# Reading a nanobody interface built around Tyr33

Tyr33 is the residue to notice on this target, a sporulation protein from Lachnotalea sp. AF33-28. It sits on an exposed strand beside Leu30, Ile31 and His32, with Asn55, Ile56 and Tyr59 on neighbouring strand positions and the acidic Asp35 in a loop close by. The surface therefore offers an aromatic ring, greasy patches, open backbone and a negative charge.

Target sequence: MIKGGAALFDAVQIYMNGNQSLYIENYKGLIHYTDQLIRIQAKKYKISVVGQELNIAAYTNEEMQITGFITDIRFEY

The binder is a nanobody, numbered here sequentially along its chain. In the starting design, four of its side chains meet Tyr33: Ser33 in CDR1, Asn52 and Leu58 in CDR2, and Phe98 in CDR3. Arg54 forms a salt bridge with the target's Asp35.

Starting binder sequence: QVQLVESGGGLVQAGGSLRLSCAASGSISSDYSMGWYRQAPGKQRELVAAINSRGNTLYADSVKGRFTLSRDNAKNTVYLQMNSLKPEDTAVYYCNVFEGGEYWGQGTQVTVSS

Predicted structure:
């Protein structure tokens, strides 16, 4: 699923299905990956996804899918 | 506090195979993921593959179907089996523990000739 705006503003797009599935587009890389924290590099900031039983189920040129029980999403400049 | 020892690189013809190993020692929590990055001349370092503590793997699109990452928890070692190698796989391969810090090793050179 694609939302507009990424190409215009270098922004990461985040799409959630409840608190158990999160899709991220326009990311640059993976920094940190544990069952409780996944941290992603974007162009101008980092994104920390906090939760339990976190897993990266997909990592493609177009999107990353994170599954598990998500409790927090933080943007770190 | 974590020491990583990479091995298994070398020169191989296109279509061939190599197996990289990375042994980790020191203070590693059992819940961290391990994996591989690579850096080709003139390019930025990119993620190749990662495996979490439960054995779930992820792969960059460019290597899916050709590379397999596995983990031996008893030896605290990850293995990257690289099959159907292409010249564009030529790079220095770096083992990594995804702990949020800098993940430098000396790397191991993989060179794929046509």
């Amino acid at each position: 699923m694609i939302k507009g705006g990424a190409a215009l503003f270098d922004a990461v797009q985040i799409y959630m299905n409840g608190n158990q599935s999160l899709y991220i587009e326009n990311y640059k890389g993976l920094i940190h990956y544990t069952d409780q924290l996944i941290r992603i590099q974007a162009k101008k900031y980092k994104i920390s996804v906090v939760g339990q039983e976190l897993n990266i189920a997909a990592y493609t040129n177009e999107e990353m899918q994170i599954t598990g029980f998500i409790t927090d999403i933080r943007f770190e400049y | 506090q974590v020491q990583l020892v990479e091995s298994g690189g070398g020169l191989v013809q296109a279509g061939g195979s190599l197996r990289l190993s990375c042994a980790a020692s020191g203070s590693i929590s059992s819940d961290y993921s391990m994996g591989w990055y690579r850096q080709a001349p003139g390019k930025q370092r990119e993620l190749v593959a990662a495996i979490n503590s439960r054995g779930n793997t992820l792969y960059a699109d460019s290597v899916k179907g050709r590379f397999t990452l596995s983990r031996d928890n008893a030896k605290n070692t990850v293995y990257l089996q690289m099959n159907s190698l292409k010249p564009e796989d030529t790079a220095v391969y770096y083992c990594n523990v995804f702990e949020g810090g800098e993940y430098w090793g000396q790397g191991t050179q993989v060179t794929v000739s046509s």

All structures and binding outcomes below are computed by a model; none has been measured. Each mutant is compared with the parent, the best design so far, and its mutations are kept only if it is predicted to improve on that parent.

## L58I + F98L

For the L58I + F98L mutant, the interface with the target is predicted to bind far better. In CDR2, Leu58 packs on Tyr33, Ile56 and Tyr59; Ile58 keeps the last two. In CDR3, Phe98 lies against Leu30, His32 and Tyr33, whereas Leu98 gives up that packing and gains a backbone-to-backbone hydrogen bond with Tyr33. The smaller side chain at 98 may let the two backbones meet, though the mutations are not separated. Both are carried forward in the new parent.

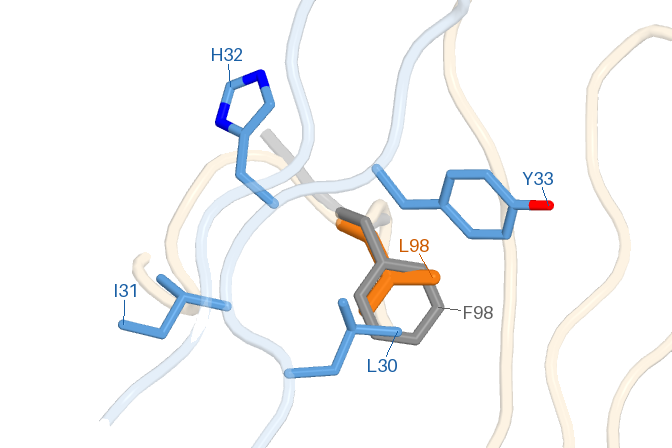
Close-up of F98L, with target residues Leu30, Ile31, His32 and Tyr33; the old side chain is gray, the new one orange and the target blue. Throughout, dashed lines are the polar contacts of just the one model drawn; the text follows the consensus of the predictions, so the two can differ.

## L98K + G100S

In comparison to the parent, the binder carrying L98K + G100S shows a predicted loss of affinity for the target. Lys98 packs on Ile31 and His32 but loses the backbone bond with Tyr33, and Ser100 loses Gly100's backbone bond with Ile31. Binder residues Arg54 and Asn56 pick up new hydrogen bonds, which evidently do not compensate. A likely reason is that lysine's charge suits this largely nonpolar patch poorly. The parent is unchanged.

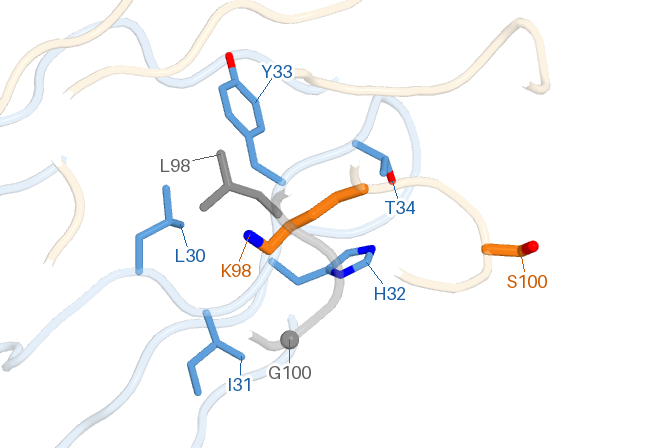
Close-up of L98K and G100S, with target residues Leu30, Ile31, His32, Tyr33 and Thr34.

## S33D + G100A

Where S33D + G100A is made, this binder's computed affinity slips a long way. In the parent, Ser33 packs on the target's Tyr33 and hydrogen-bonds to its backbone through both side chain and backbone, while Gly100 pairs with Ile31's backbone. The model finds no reliable placement for the mutant, so its contacts cannot be compared. Aspartate puts a negative charge where a small neutral group sat, a plausible cause, but G100A may contribute.

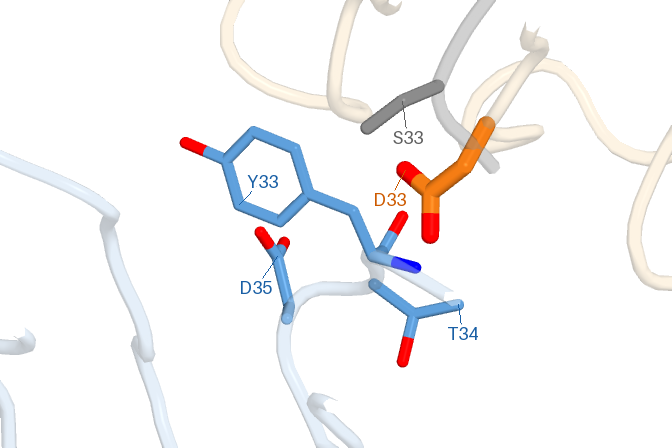
Close-up of S33D, with target residues Tyr33, Thr34 and Asp35.

## N52R + N56K

N52R + N56K, when placed in the parent, is predicted to shift binding strongly and unfavorably. Both positions are in CDR2. Asn52 hydrogen-bonds to Tyr33 and Asn55 and packs on Tyr33; Asn56 hydrogen-bonds to Asn55. With two long, charged side chains in their place, the predicted complex is too uncertain to read. Crowding is a reasonable suspicion, though neither mutation can be blamed alone.

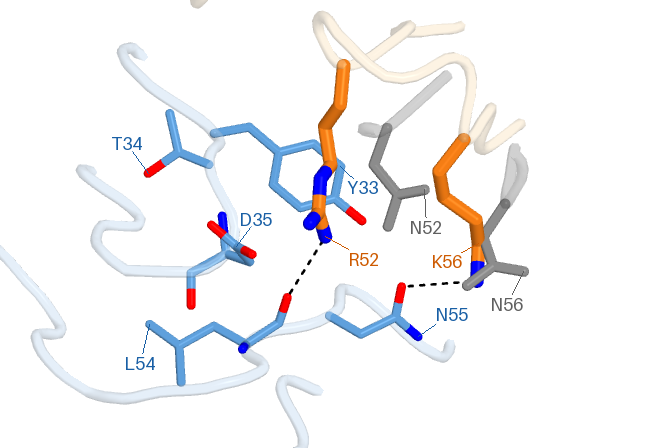
Close-up of N52R and N56K, with target residues Tyr33, Thr34, Asp35, Leu54 and Asn55.

## S33L + L98F

With S33L + L98F, binding is expected to weaken greatly. Leucine at 33 has no hydroxyl to replace the serine's hydrogen bond to the Tyr33 backbone. L98F restores the bulkier aromatic of the starting design at a position where the parent's leucine accompanies a backbone bond to Tyr33. The modelled pose is not dependable, so the lost hydroxyl is only a likely part of the explanation.

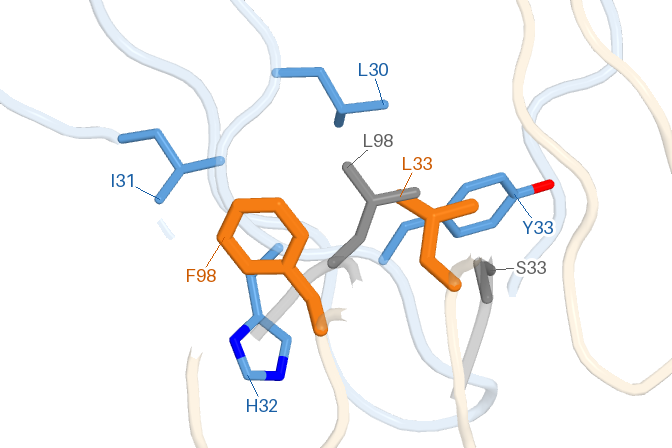
Close-up of S33L and L98F, the mutant laid onto the parent's pose, with target residues Leu30, Ile31, His32 and Tyr33.

## N52K + L98D

The N52K + L98D mutant is modelled to bind the target far worse. Asn52's hydrogen bonds to Tyr33 and Asn55 are at stake, as is the backbone contact at Leu98. Once again no trustworthy arrangement emerges. Each mutation trades a neutral side chain for a charged one, and aspartate at 98 would probably sit badly near Leu30 and Ile31.

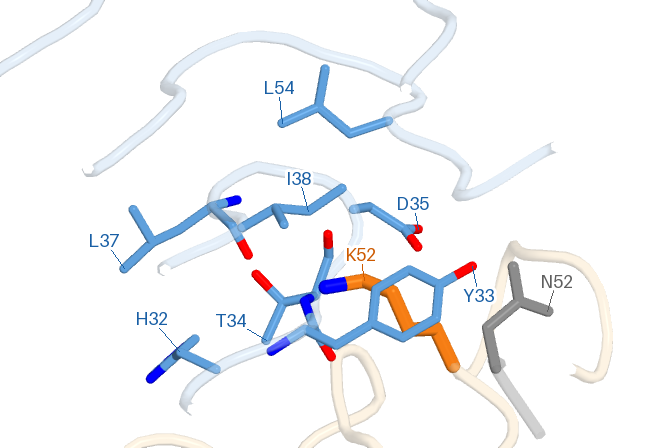
Close-up of N52K, the mutant laid onto the parent's pose, with target residues including His32, Tyr33, Asp35 and Leu54.

## D31G + T57A

For the D31G + T57A mutant, the interface with the target is predicted to bind better. Asp31, in CDR1, packs on the target's Thr34 and Asp35. Gly31 instead makes a backbone-to-backbone hydrogen bond with Asp35, and Leu98 now packs on Leu30 and Tyr33. Removing one of two neighbouring negative charges probably helps. Residue 57 has no steady contact before or after, so its share is unknown. Both mutations join the parent.

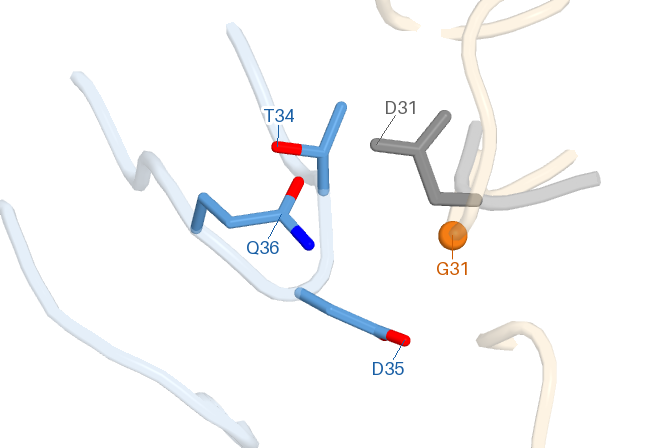
Close-up of D31G, with target residues Thr34, Asp35 and Gln36.

## G31D + N52R

In comparison to the parent, the binder carrying G31D + N52R shows a large predicted loss of affinity for the target. Asp31 only grazes Thr34 and Gln36. Arg52 looks productive by itself: it packs on Tyr33, forms a salt bridge with Asp35 and hydrogen-bonds to Asn55 and the Leu54 backbone. Yet hydrogen bonds from binder residues Ser53, Arg54 and Asp61 disappear. The larger side chain may displace its neighbours, while Asp31 brings back a negative charge near Asp35.

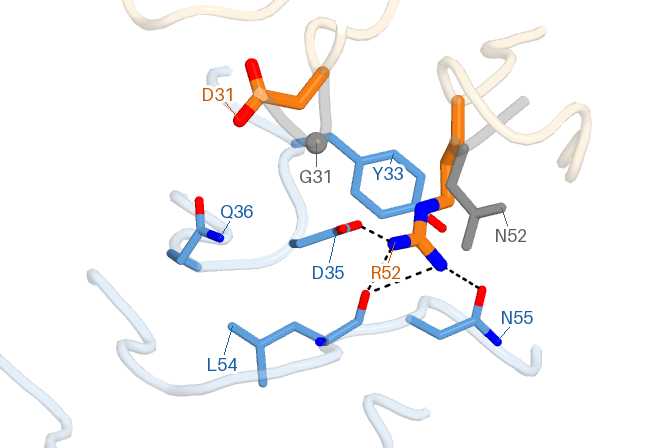
Close-up of N52R and G31D, with target residues Tyr33, Asp35, Gln36, Leu54 and Asn55.

## S33Y + R54N

Where S33Y + R54N is made, this binder's computed affinity slips severely. Arg54 in the parent holds a salt bridge with Asp35, packs on Glu53 and hydrogen-bonds to the Leu54 backbone. Asparagine is shorter and uncharged, so it cannot form that salt bridge; tyrosine at 33 is far bulkier than serine. Either change could plausibly hurt, and the model's placement is too unsure to tell them apart.

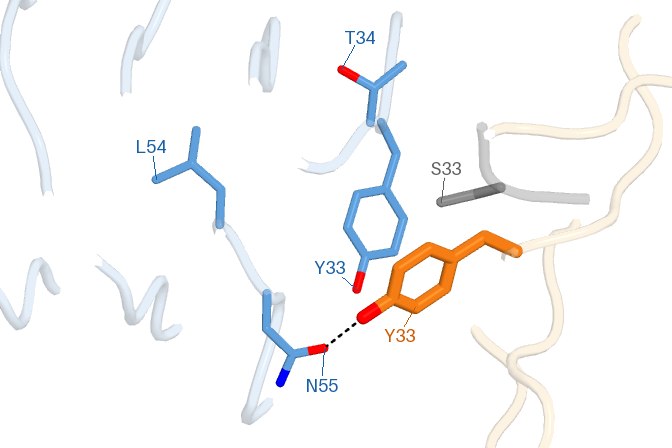
Close-up of S33Y, with target residues Tyr33, Thr34, Leu54 and Asn55.

## N52M + E99S

N52M + E99S, when placed in the parent, is predicted to shift binding unfavorably, and by a wide margin. Methionine is nonpolar and cannot replace Asn52's side-chain hydrogen bonds to Tyr33 and Asn55, which is the likeliest loss. In CDR3, Glu99 packs on His32, and serine is both smaller and uncharged. The mutant's pose is poorly defined, leaving the balance between the two open.

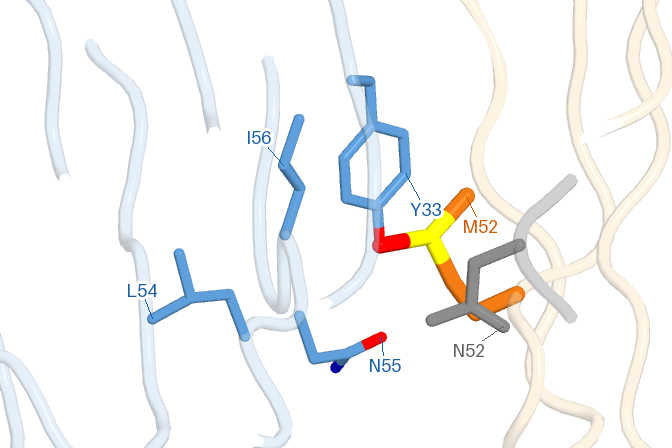
Close-up of N52M, with target residues Tyr33, Leu54, Asn55 and Ile56.

## G100Q + E102D

With G100Q + E102D, binding is expected to improve. The contacts do not readily explain why. Gly100's backbone bonds to Ile31 and His32 vanish, Gln100 touches nothing steadily, and residue 102 is clear of the target throughout. Backbone bonds from Gly31 and Ser33 also go, as does Leu47's packing on Tyr59. In return, Asn56 hydrogen-bonds to Tyr33 and packs on Asn55, and Leu98 reaches Ile31. Both mutations enter the parent.

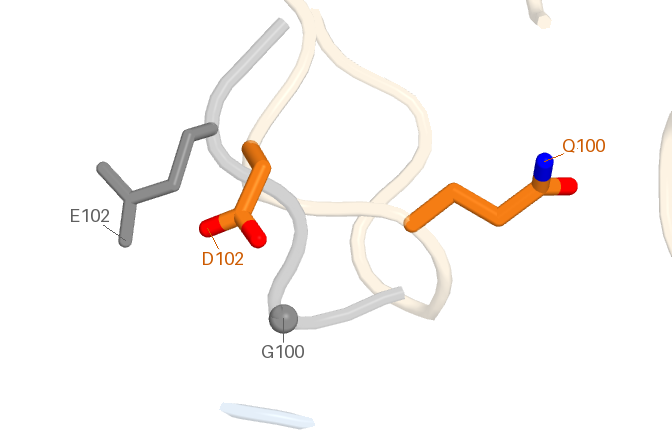
Close-up of G100Q and E102D, the old binder laid onto the new pose, with no target residue close enough to be drawn.

## N52R + R54Q

The N52R + R54Q mutant is modelled to bind the target far worse. The parent's Arg54 packs on Asp35, forms a salt bridge with it, and hydrogen-bonds to Asn55 and the Leu54 backbone. Gln54, being neutral, keeps no steady contact. Arg52 still packs on Tyr33 and reaches the Leu54 backbone, but loses Asn52's bond to Asn55 and does not restore the salt bridge. That missing charge pairing is a likely cost.

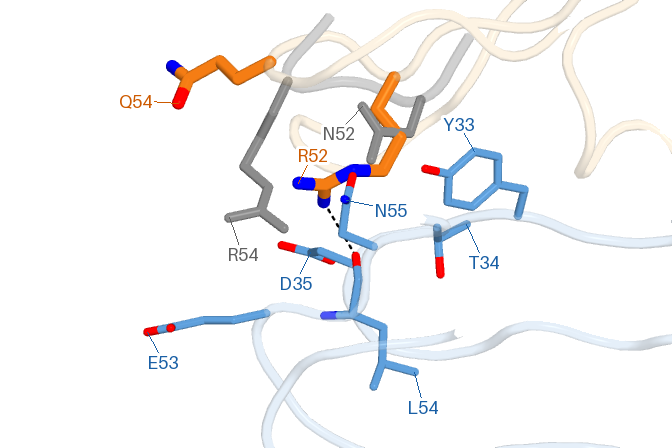
Close-up of N52R and R54Q, with target residues Tyr33, Thr34, Asp35, Glu53, Leu54 and Asn55.

## R54K + L98N

For the R54K + L98N mutant, the interface with the target is predicted to bind far worse. Lysine keeps the positive charge at 54, yet it merely brushes Glu53 and loses the salt bridge with Asp35. Asn98 gains hydrogen bonds to His32 and the Tyr33 backbone but gives up Leu98's packing on Leu30 and Ile31. A polar side chain is probably a poor trade against those two greasy residues.

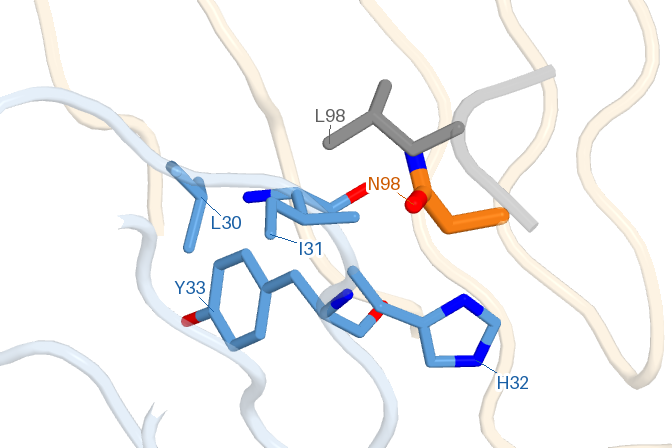
Close-up of L98N, with target residues Leu30, Ile31, His32 and Tyr33.

## I51V + N56D

In comparison to the parent, the binder carrying I51V + N56D shows a steep predicted loss of affinity for the target. Ile51 hardly meets Tyr33, and valine is only slightly smaller. Asn56 hydrogen-bonds to Tyr33 and packs on Asn55; Asp56 just skims Asn55. Asparagine and aspartate are nearly the same size, so the added negative charge is the likelier problem there.

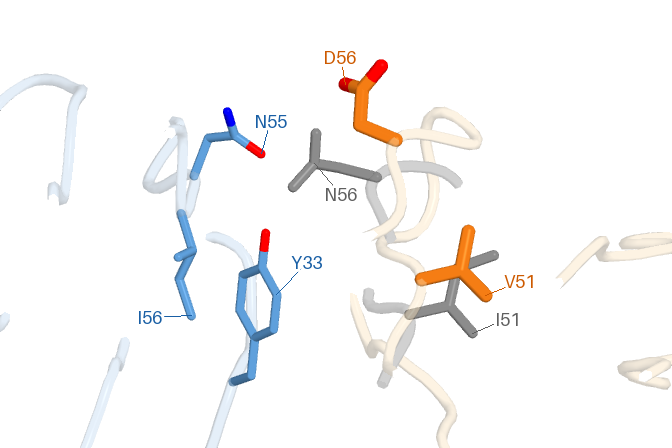
Close-up of N56D and I51V, with target residues Tyr33, Asn55 and Ile56.

## N56D + E99D

Where N56D + E99D is made, this binder's computed affinity slips sharply. Asp56 again loses the hydrogen bond to Tyr33. Glu99 packs on His32 and Thr34 and hydrogen-bonds to the Tyr33 backbone, whereas Asp99 has only faint contact with His32 and Thr34. The charge at 99 is unchanged, so the shorter side chain probably falls short. The two effects remain entangled.

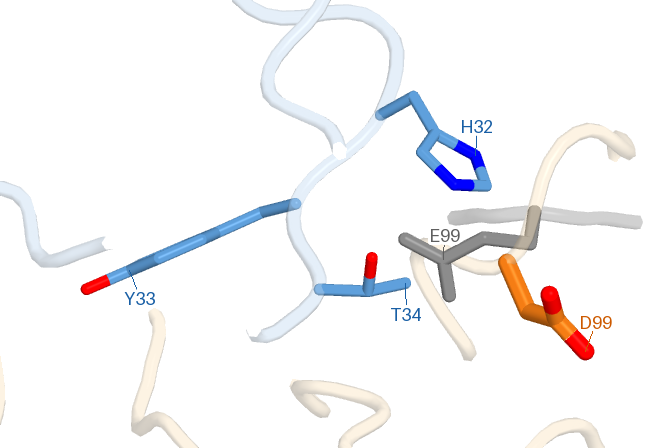
Close-up of E99D, with target residues His32, Tyr33 and Thr34.

## N52F + L98T

N52F + L98T, when placed in the parent, is predicted to shift binding far in the unfavorable direction. Phenylalanine might seem a natural partner for Tyr33, but it cannot make Asn52's hydrogen bond to Asn55. Threonine is smaller and more polar than the leucine packing on Leu30 and Ile31. Without a dependable pose, these remain likely contributors only.

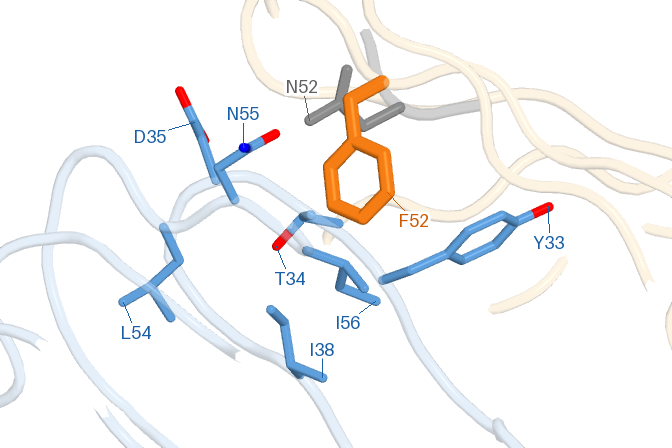
Close-up of N52F, with target residues including Tyr33, Asp35, Leu54, Asn55 and Ile56.

## S33T + I51Y

With S33T + I51Y, binding is expected to weaken drastically. Threonine retains serine's hydroxyl and adds one methyl group, a modest change beside Tyr33. Tyrosine at 51 is much larger than the isoleucine that scarcely touches Tyr33, so crowding there is a fair guess. The model gives no firm interface to test it.

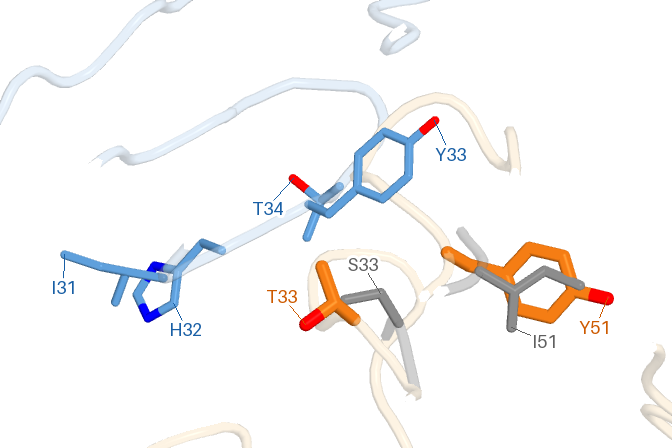
Close-up of S33T and I51Y, the mutant laid onto the parent's pose, with target residues Ile31, His32, Tyr33 and Thr34.

## I58Q + E99D

The I58Q + E99D mutant is modelled to bind the target far worse. Gln58 still packs on Ile56 and Tyr59, adds Ala58 and hydrogen-bonds to the Ala57 backbone. Asp99, however, barely reaches Ile31 and His32 and loses Glu99's bond to the Tyr33 backbone. Glutamine's polarity in a mostly nonpolar pocket may also cost something, but the pair cannot be separated.

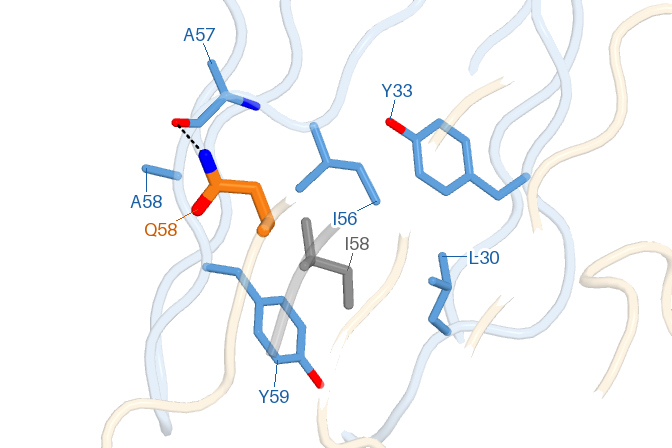
Close-up of I58Q, with target residues Leu30, Tyr33, Ile56 and Tyr59 among those drawn.

## The final design

The best design is the parent that carries L58I, F98L, D31G, T57A, G100Q and E102D. It is predicted to bind far better than the starting nanobody.

Final binder sequence: QVQLVESGGGLVQAGGSLRLSCAASGSISSGYSMGWYRQAPGKQRELVAAINSRGNAIYADSVKGRFTLSRDNAKNTVYLQMNSLKPEDTAVYYCNVLEQGDYWGQGTQVTVSS

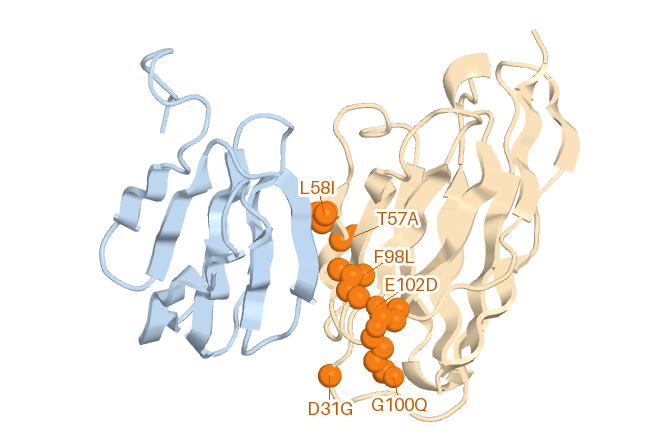
The whole final complex, target pale blue and binder pale orange, with side chains that differ from the start shown as orange spheres.

## What this target wants from a binder

The predictions favor a compact, mostly polar set of side chains around Tyr33, flanked by small greasy ones. Ser33 is best kept: aspartate, leucine, tyrosine and threonine all accompany large predicted losses, though always with a second mutation. Asn52 likewise fares better than arginine, lysine, methionine or phenylalanine, and Asn56 better than lysine or aspartate. At both, a neutral amide of modest size appears to suit Tyr33 and Asn55.

Arg54 answers Asp35, and its charge alone is not enough, since the lysine mutant loses the salt bridge. Glu99 seems to need its full length to reach the Tyr33 backbone. Position 98 wants a medium-sized nonpolar side chain against Leu30 and Ile31; leucine is favored over the charged, polar and aromatic alternatives. Isoleucine at 58 suits Ile56 and Tyr59. Leu47 and Asp61 also touch the target, but neither was varied.

Avoid negative charge at 31, close to Asp35, and bulk or charge at 33 and 52. The gain that came with G100Q + E102D is a reminder that some predicted improvements have no visible cause at the contacts. Because every mutation was tried in a pair, these preferences are best treated as hypotheses to test one residue at a time.